Biochemist: What surface of the target, a nucleotidyltransferase domain-containing protein from Pseudomonadota, does the binder cover?

Structural biologist: A stretch of helices, strands and loops where acidic side chains lie beside exposed hydrophobic ones. Structures and outcomes here are computed, not measured, with changes in binding read from a prediction model's interface score for each variant.

Biochemist: The target sequence is MTGMDLTPEQGATLQVLLRRFLPGVTVWAYGSRVKGTARPYSDLDLMVFTTPAQSSLVSELREALDESNLPFLVDVLVWDDLPASFHRNIEEKYAVVQEGNENQR

The binder, a 92-residue minibinder, starts as QEFDYFDFEEWPERLLESNGLKAVVLVLPDMMRELEREIEELEENGEDEEREEELRRLYRRVLREYRENRPVWREERPERLERKERRRRRRQ

A model of the two together, with the target as the first chain:
């Protein structure tokens, strides 16, 4: 998990949860941990590219992240529910956490 | 120039429902800055007073939502972190 100021153990925990709840979904990180301004207890800010049909999976992921041994909060935002201006802000600096299984078309 | 907040009558409720209080703290200030920019541009050009008024109404709505939710988030986050820490201790 390069570029996010996470220990290898923290990165592995995150990856396990993302694969469990959002397999094949693109996930980005943004915010202080990507900009290099994070403190040890800074939030980890994630962006998920889920569909409305996956909303319960996102809720379950949020609960699992809160119950995990990560020493910081993880906040999950859903890309399609954010305004275009905020999209542009995120696109300026992000890290890919999970690559989606996007097919052509 | 491509600010499209008007397509969702329920947008603030949808933002809170799907993204929670963190989105309010992060998204709404960004929206206010974009709206201020667009309003200033319309004032300078003087071309579309109806659009300018629409953006000012949206700005006031966004500002109200921000003012109502920011204090709630400021109280909620420490409590959420504390609950998380208590769970971690019990598992150790």
């Amino acid at each position: 998990m390069t570029g996010m100021d996470l220990t290898p153990e923290q990165g592995a925990t995150l990856q396990v949860l993302l694969r469990r709840f959002l397999p094949g979904v693109t996930v980005w990180a943004y915010g202080s941990r990507v900009k290099g301004t994070a403190r040890p207890y800074s939030d980890l800010d994630l962006m998920v590219f889920t569909t409305p049909a996956q909303s319960s999976l996102v809720s379950e992921l949020r609960e699992a992240l809160d119950e995990s041994n990560l020493p910081f909060l993880v906040d999950v935002l859903v890309w399609d529910d954010l305004p275009a201006s905020f999209h542009r802000n995120i696109e300026e600096k992000y890290a890919v956490v999970q690559e989606g299984n996007e097919n052509q078309r | 120039q491509e600010f499209d907040y008007f397509d969702f009558e329920e947008w603030p409720e949808r933002l809170l429902e799907s993204n929670g209080l963190k989105a309010v703290v992060l998204v709404l200030p960004d929206m206010m800055r974009e709206l201020e920019r667009e309003i200033e541009e319309l004032e300078e050009n003087g071309e579309d007073e109806e659009r300018e008024e629409e953006l000012r109404r949206l700005y006031r709505r966004v500002l109200r939502e921000y003012r109502e939710n920011r204090p709630v988030w400021r109280e909620e986050r420490p409590e959420r972190l504390e609950r998380k820490e208590r769970r971690r201790r019990r598992r150790q």

What happens with Ala23 to Leu, Leu81 to Val and Arg87 to His in the binder?

Structural biologist: That design is far inferior by the score, and the model cannot place it reliably. Originally, Ala23 in helix 2 rests on the target's Leu77, while Leu81 and Arg87 in helix 3 meet its Leu73 and Glu67. Crowding at position 23 or shortened reach in helix 3 could be responsible. The starting design remains the incumbent, our best so far.

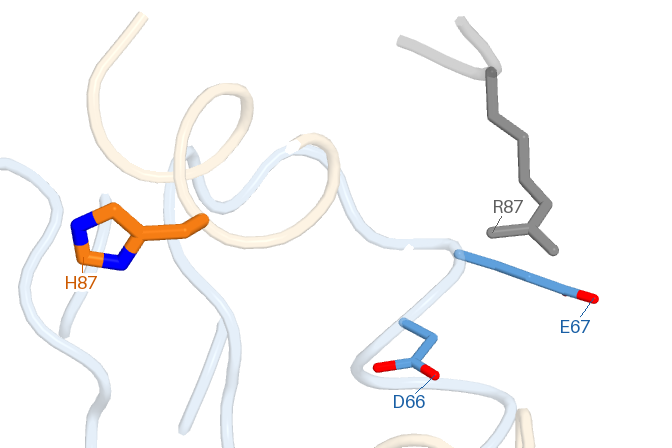
Arg87 to His near target Asp66 and Glu67, with the variant laid onto the earlier pose; old side chains are gray, new ones orange and target residues blue. Only one of the repeated predictions is pictured each time, with dashes for its possible hydrogen bonds; the description keeps to bonds found in a majority of the models.

Biochemist: And Asn19 to Gln, in helix 1?

Structural biologist: The score is about level, so the incumbent stays. Both amides lie against the target's Leu77 and Val78 and hydrogen-bond to the Val78 backbone. The longer Gln also reaches target Asp81, but binder Ser18 loses its bonds to Asp81 and Arg62, so the changes may cancel.

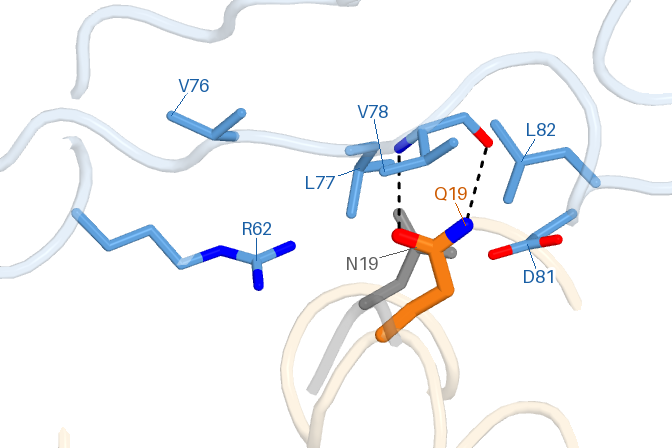
Asn19 to Gln beside target Leu77, Val78 and Asp81.

Biochemist: What about Met31 to Ser, Glu34 to Leu and Arg91 to Glu?

Structural biologist: Again comparable, and not adopted. In helix 2, position 31 gives up a marginal contact, and 34 loses its salt bridge to the target's Arg88. In helix 3, position 91 swaps a hydrogen bond to the target's Glu67 backbone for one to Asn69. Those original contacts seem dispensable here, though the mutations could offset one another.

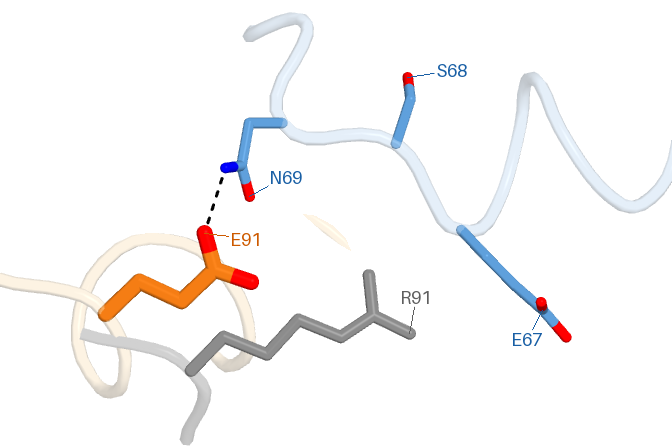
Arg91 to Glu near target Glu67, Ser68 and Asn69.

Biochemist: Leu81 to Ile alone?

Structural biologist: It scores much like the incumbent, which we keep. Either isomer packs against the target's Leu73, apparently supplying similar hydrophobic contact.

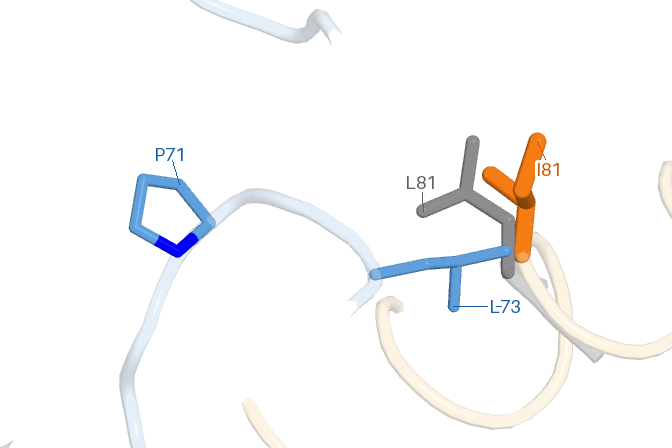
Leu81 to Ile beside target Pro71 and Leu73.

Biochemist: How do Trp11 to Phe, Asn19 to His and Asp30 to Asn fare?

Structural biologist: This design is superior by the score and becomes the incumbent. Phe11 in helix 1 keeps the aromatic contact with target Pro83. His19 retains the bond to the target's Val78 backbone and adds one to Asp81, while binder Ser18 loses its bonds. Asn30 in helix 2 still lies on target Phe86, but now hydrogen-bonds to its backbone and to Ser85, plausibly because an amide can donate where a carboxylate cannot. Binder Leu81 also gains target Phe72, and binder Arg87 pairs with Asp66. No single mutation can claim the credit.

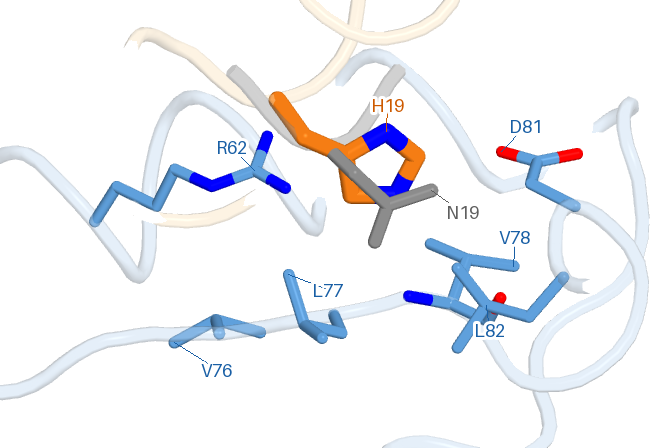
Asn19 to His among target Leu77, Val78 and Asp81.

Biochemist: Next door, Ser18 to Lys?

Structural biologist: Essentially a tie, so Ser stays. It only grazes the target's Arg62, whereas Lys makes a backbone hydrogen bond there and a salt bridge to Asp81. Perhaps that pairing barely repays the cost of desolvating and ordering a flexible side chain.

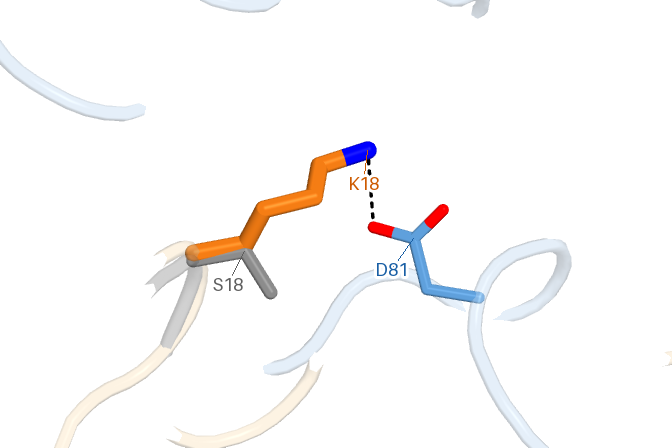
Ser18 to Lys beside target Asp81.

Biochemist: Glu85 to Phe, in helix 3?

Structural biologist: By the score it is inferior, and is dropped. Glu has no stable target contact, while Phe settles on the target's Pro71. Binder Arg80 gains a salt bridge to Asp75, but Arg87 loses its own to Asp66. The ring may disturb how this helix sits.

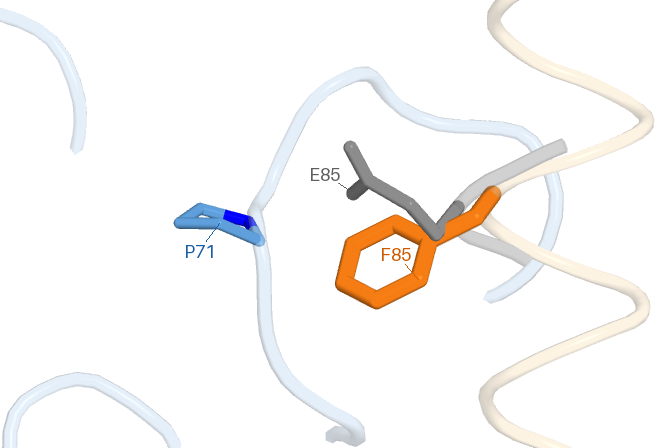
Glu85 to Phe near target Pro71.

Biochemist: Then Tyr5 to Leu, Glu17 to Lys and Leu26 to Arg?

Structural biologist: The combination is inferior to the incumbent. Positions 5, in a loop, and 17, in helix 1, have no persistent target contact before or after. In helix 2, Leu26 brushes the target's Tyr30 and Phe86; Arg packs on both and pairs with Asp45, while binder Arg87 loses Asp66. A charge may be costly beside those rings, but the other mutations could matter too.

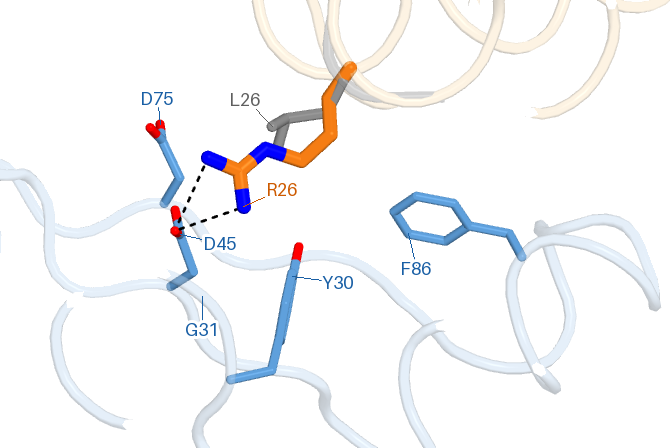
Leu26 to Arg among target Tyr30, Asp45, Asp75 and Phe86.

Biochemist: What of Ser18 to Tyr, His19 to Arg and Arg88 to Leu?

Structural biologist: Far inferior, with no trustworthy placement. The mutations remove His19, which bonds to target Val78 and Asp81, and the binder's Arg88 in helix 3, which bonds to the Asn69 backbone and lies on Pro71. Leucine cannot make that side-chain bond, and two bulky neighbors might crowd helix 1, but the cause is unresolved.

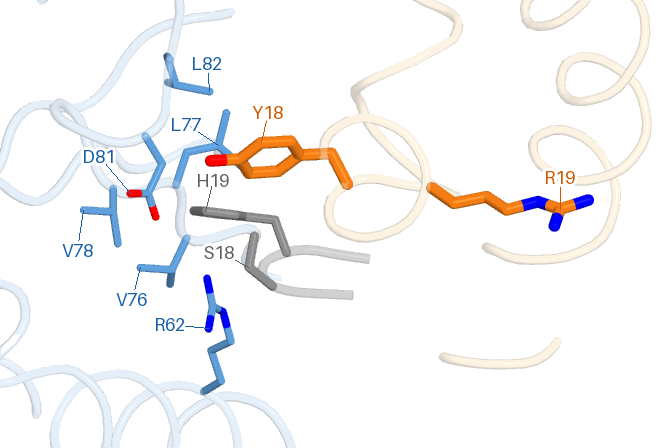
His19 to Arg and Ser18 to Tyr, laid onto the earlier pose near target Arg62, Val78 and Asp81.

Biochemist: Leu15 to Thr, in helix 1?

Structural biologist: The score rates it far inferior, so Leu stays. Leu skims the target's Leu82 and Thr skims Asp81. Binder Arg87 loses Asp66 while other contacts appear, which hardly explains so large a drop. Threonine is smaller, more polar and a poorer helix former, so it may weaken the binder's own packing.

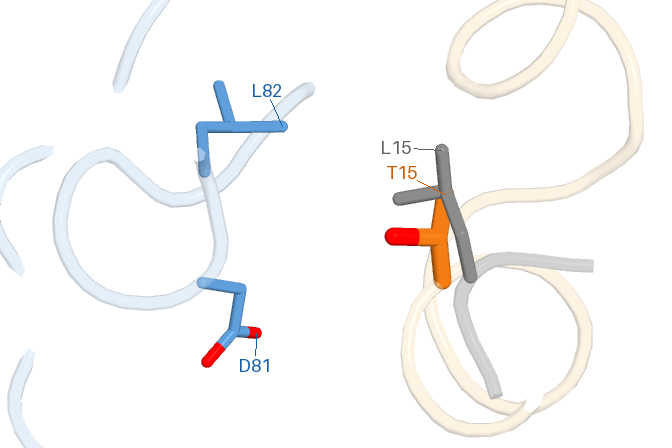
Leu15 to Thr near target Asp81 and Leu82.

Biochemist: And Gln1 to Ser, at the amino terminus?

Structural biologist: That proves superior by the score, and joins Phe11, His19 and Asn30 in the incumbent. Neither residue holds on to the target, but neighboring Glu2 now packs against target Ser85 and hydrogen-bonds to its side chain and backbone. The smaller residue may let the terminal loop settle there.

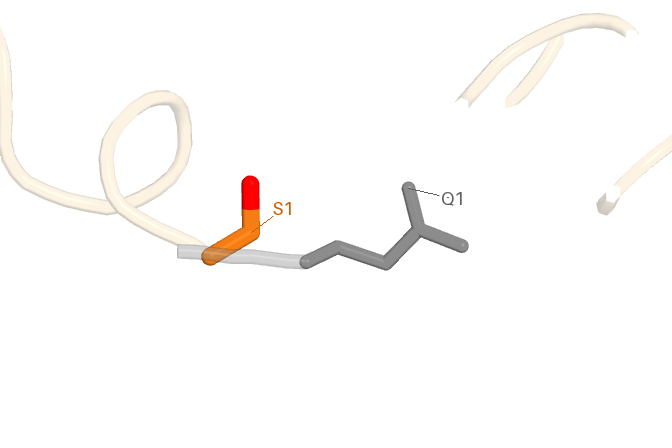
Gln1 to Ser, with no target residue close enough to draw.

Biochemist: What does Glu85 to Phe do in this background?

Structural biologist: Here it is far inferior. Glu lightly touches the target's Tyr41, and Phe again finds Pro71. Binder Arg80 gains Asp75, but Arg91 loses its hydrogen bonds to Asn69 and the Glu67 backbone. In both backgrounds the ring comes with lost polar contacts farther along helix 3, suggesting that it unsettles that end.

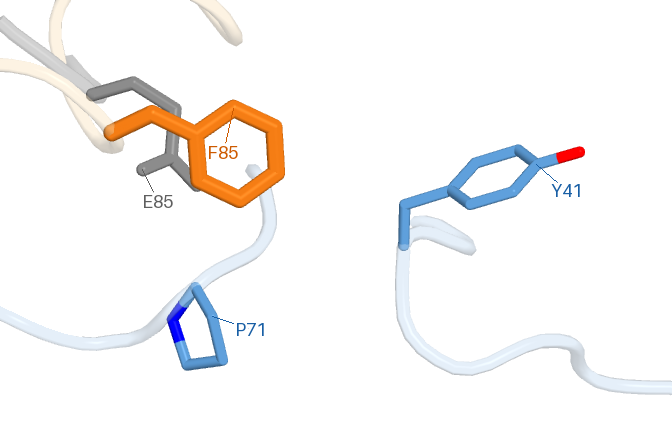
Glu85 to Phe near target Tyr41 and Pro71.

Biochemist: And Leu81 to Ile on this incumbent?

Structural biologist: It comes out inferior, so we keep Leu. Leu now spans the target's Phe72 and Leu73, while Ile reaches only Leu73. Binder Leu26 also loses Tyr30, and Arg87 its salt bridge to Glu67. The earlier tie predates the Phe72 contact, so side-chain shape may matter only once that contact is available.

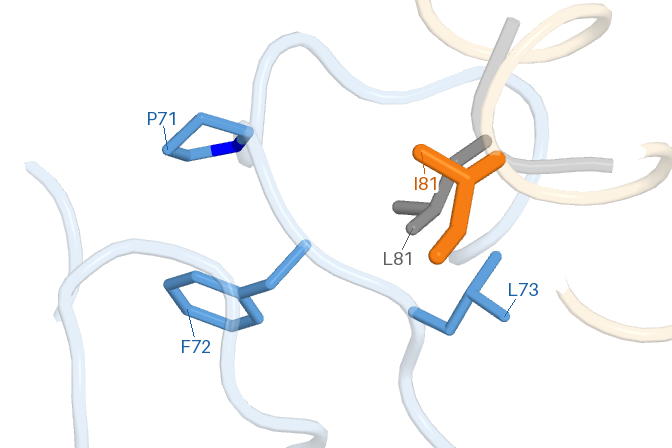
Leu81 to Ile beside target Pro71, Phe72 and Leu73.

Biochemist: How about Glu2 to Pro, Leu16 to Asn and Met31 to Arg?

Structural biologist: Together they are far inferior by the score. Glu2 lies on the target's Ala84 and Ser85, bonds to Ser85 and pairs with its Arg88; proline, lacking both a charge and a backbone NH, keeps none of this. Binder Asn30 also loses its bond to the Phe86 backbone. Position 31 loses only a faint touch, and position 16 in helix 1 has no steady contact either way. Losing Glu2 is a plausible cause, though Asn16 could also destabilize the fold.

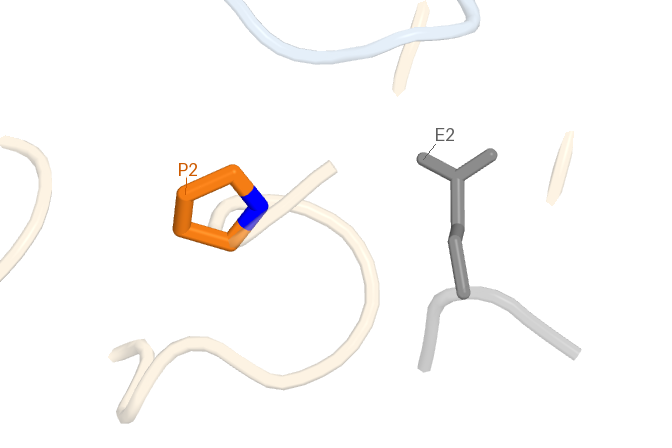
Glu2 to Pro, with the old binder laid onto the new pose and no target residue close enough to draw.

Biochemist: Glu34 to Tyr, Arg77 to Asp and Arg91 to Leu?

Structural biologist: That design is inferior, and it docks differently. Tyr34 loses the target's Ser85 and Arg88. In helix 3, Arg77 bonds to the target's Tyr41 backbone and pairs with Asp43; Asp does neither and might be repelled. Leu91 trades polar bonds to target Glu67 and Asn69 for packing on Asn69 and Pro71. An earlier design tolerates other mutations at 34 and 91, which casts suspicion on 77 without isolating it.

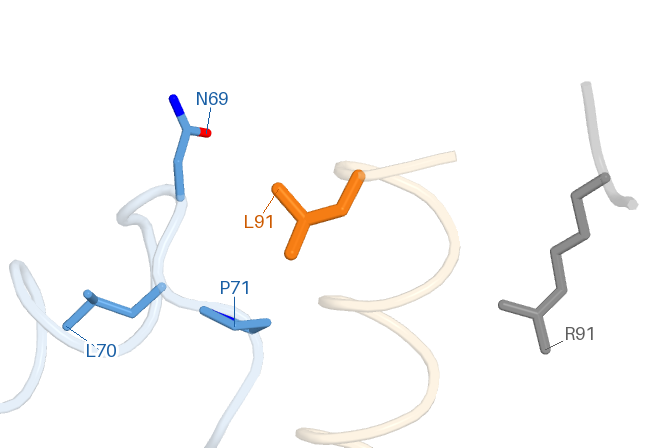
Arg91 to Leu near target Asn69, Leu70 and Pro71, with the old binder laid onto the new pose.

Biochemist: And Leu26 to Gln?

Structural biologist: Inferior by the score, leaving the incumbent in place. Leu packs against the target's Tyr30 and Phe86. Gln keeps Phe86 but hydrogen-bonds to Tyr30 instead of packing on it. Consistent with the Arg26 design, this aromatic patch seems to prefer a nonpolar partner.

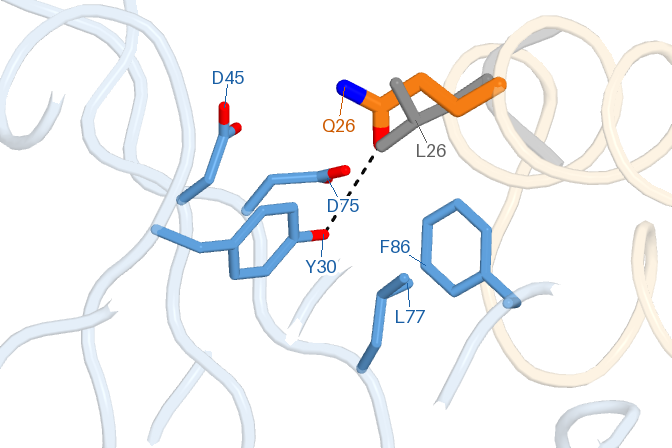
Leu26 to Gln among target Tyr30, Leu77 and Phe86.

Biochemist: Which design is best overall?

Structural biologist: The one carrying Gln1 to Ser, Trp11 to Phe, Asn19 to His and Asp30 to Asn. It is far superior to the start by the score, with a confidently predicted interface. Its sequence is SEFDYFDFEEFPERLLESHGLKAVVLVLPNMMRELEREIEELEENGEDEEREEELRRLYRRVLREYRENRPVWREERPERLERKERRRRRRQ

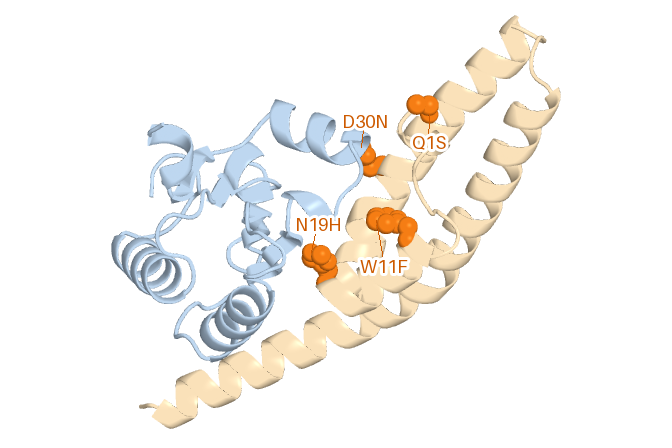
The final complex, with the target pale blue, the binder pale orange and side chains that differ from the start as orange spheres.

Biochemist: So what does this target want from a binder?

Structural biologist: The predictions favor nonpolar side chains on its hydrophobic patches: binder Phe11 and Val27 at target Pro83, Leu26 against Tyr30 and Phe86, and Leu81 across Phe72 and Leu73. Polar groups complete the fit, with binder His19 bonding to Val78 and Asp81, Asn30 to Ser85 and Phe86, and the acidic Glu2 and Glu34 facing the target's Arg88. A small Ser1 appears to help Glu2 engage.

The target's acidic residues and exposed backbone are met by basic side chains. Binder Lys22 pairs with Asp43, Asp45 and Asp75, while Arg77, Arg80, Lys84, Arg87, Arg88 and Arg91 engage Asp43 and the stretch from Leu65 to Leu73. None of these is mutated alone, so their individual importance is uncertain.

The predictions argue against Thr at binder position 15, a polar residue at 26, Ile at 81 once Phe72 is within reach, and Phe at 85. They favor preserving the contacts above, since an added salt bridge or aromatic contact does not by itself improve predicted binding.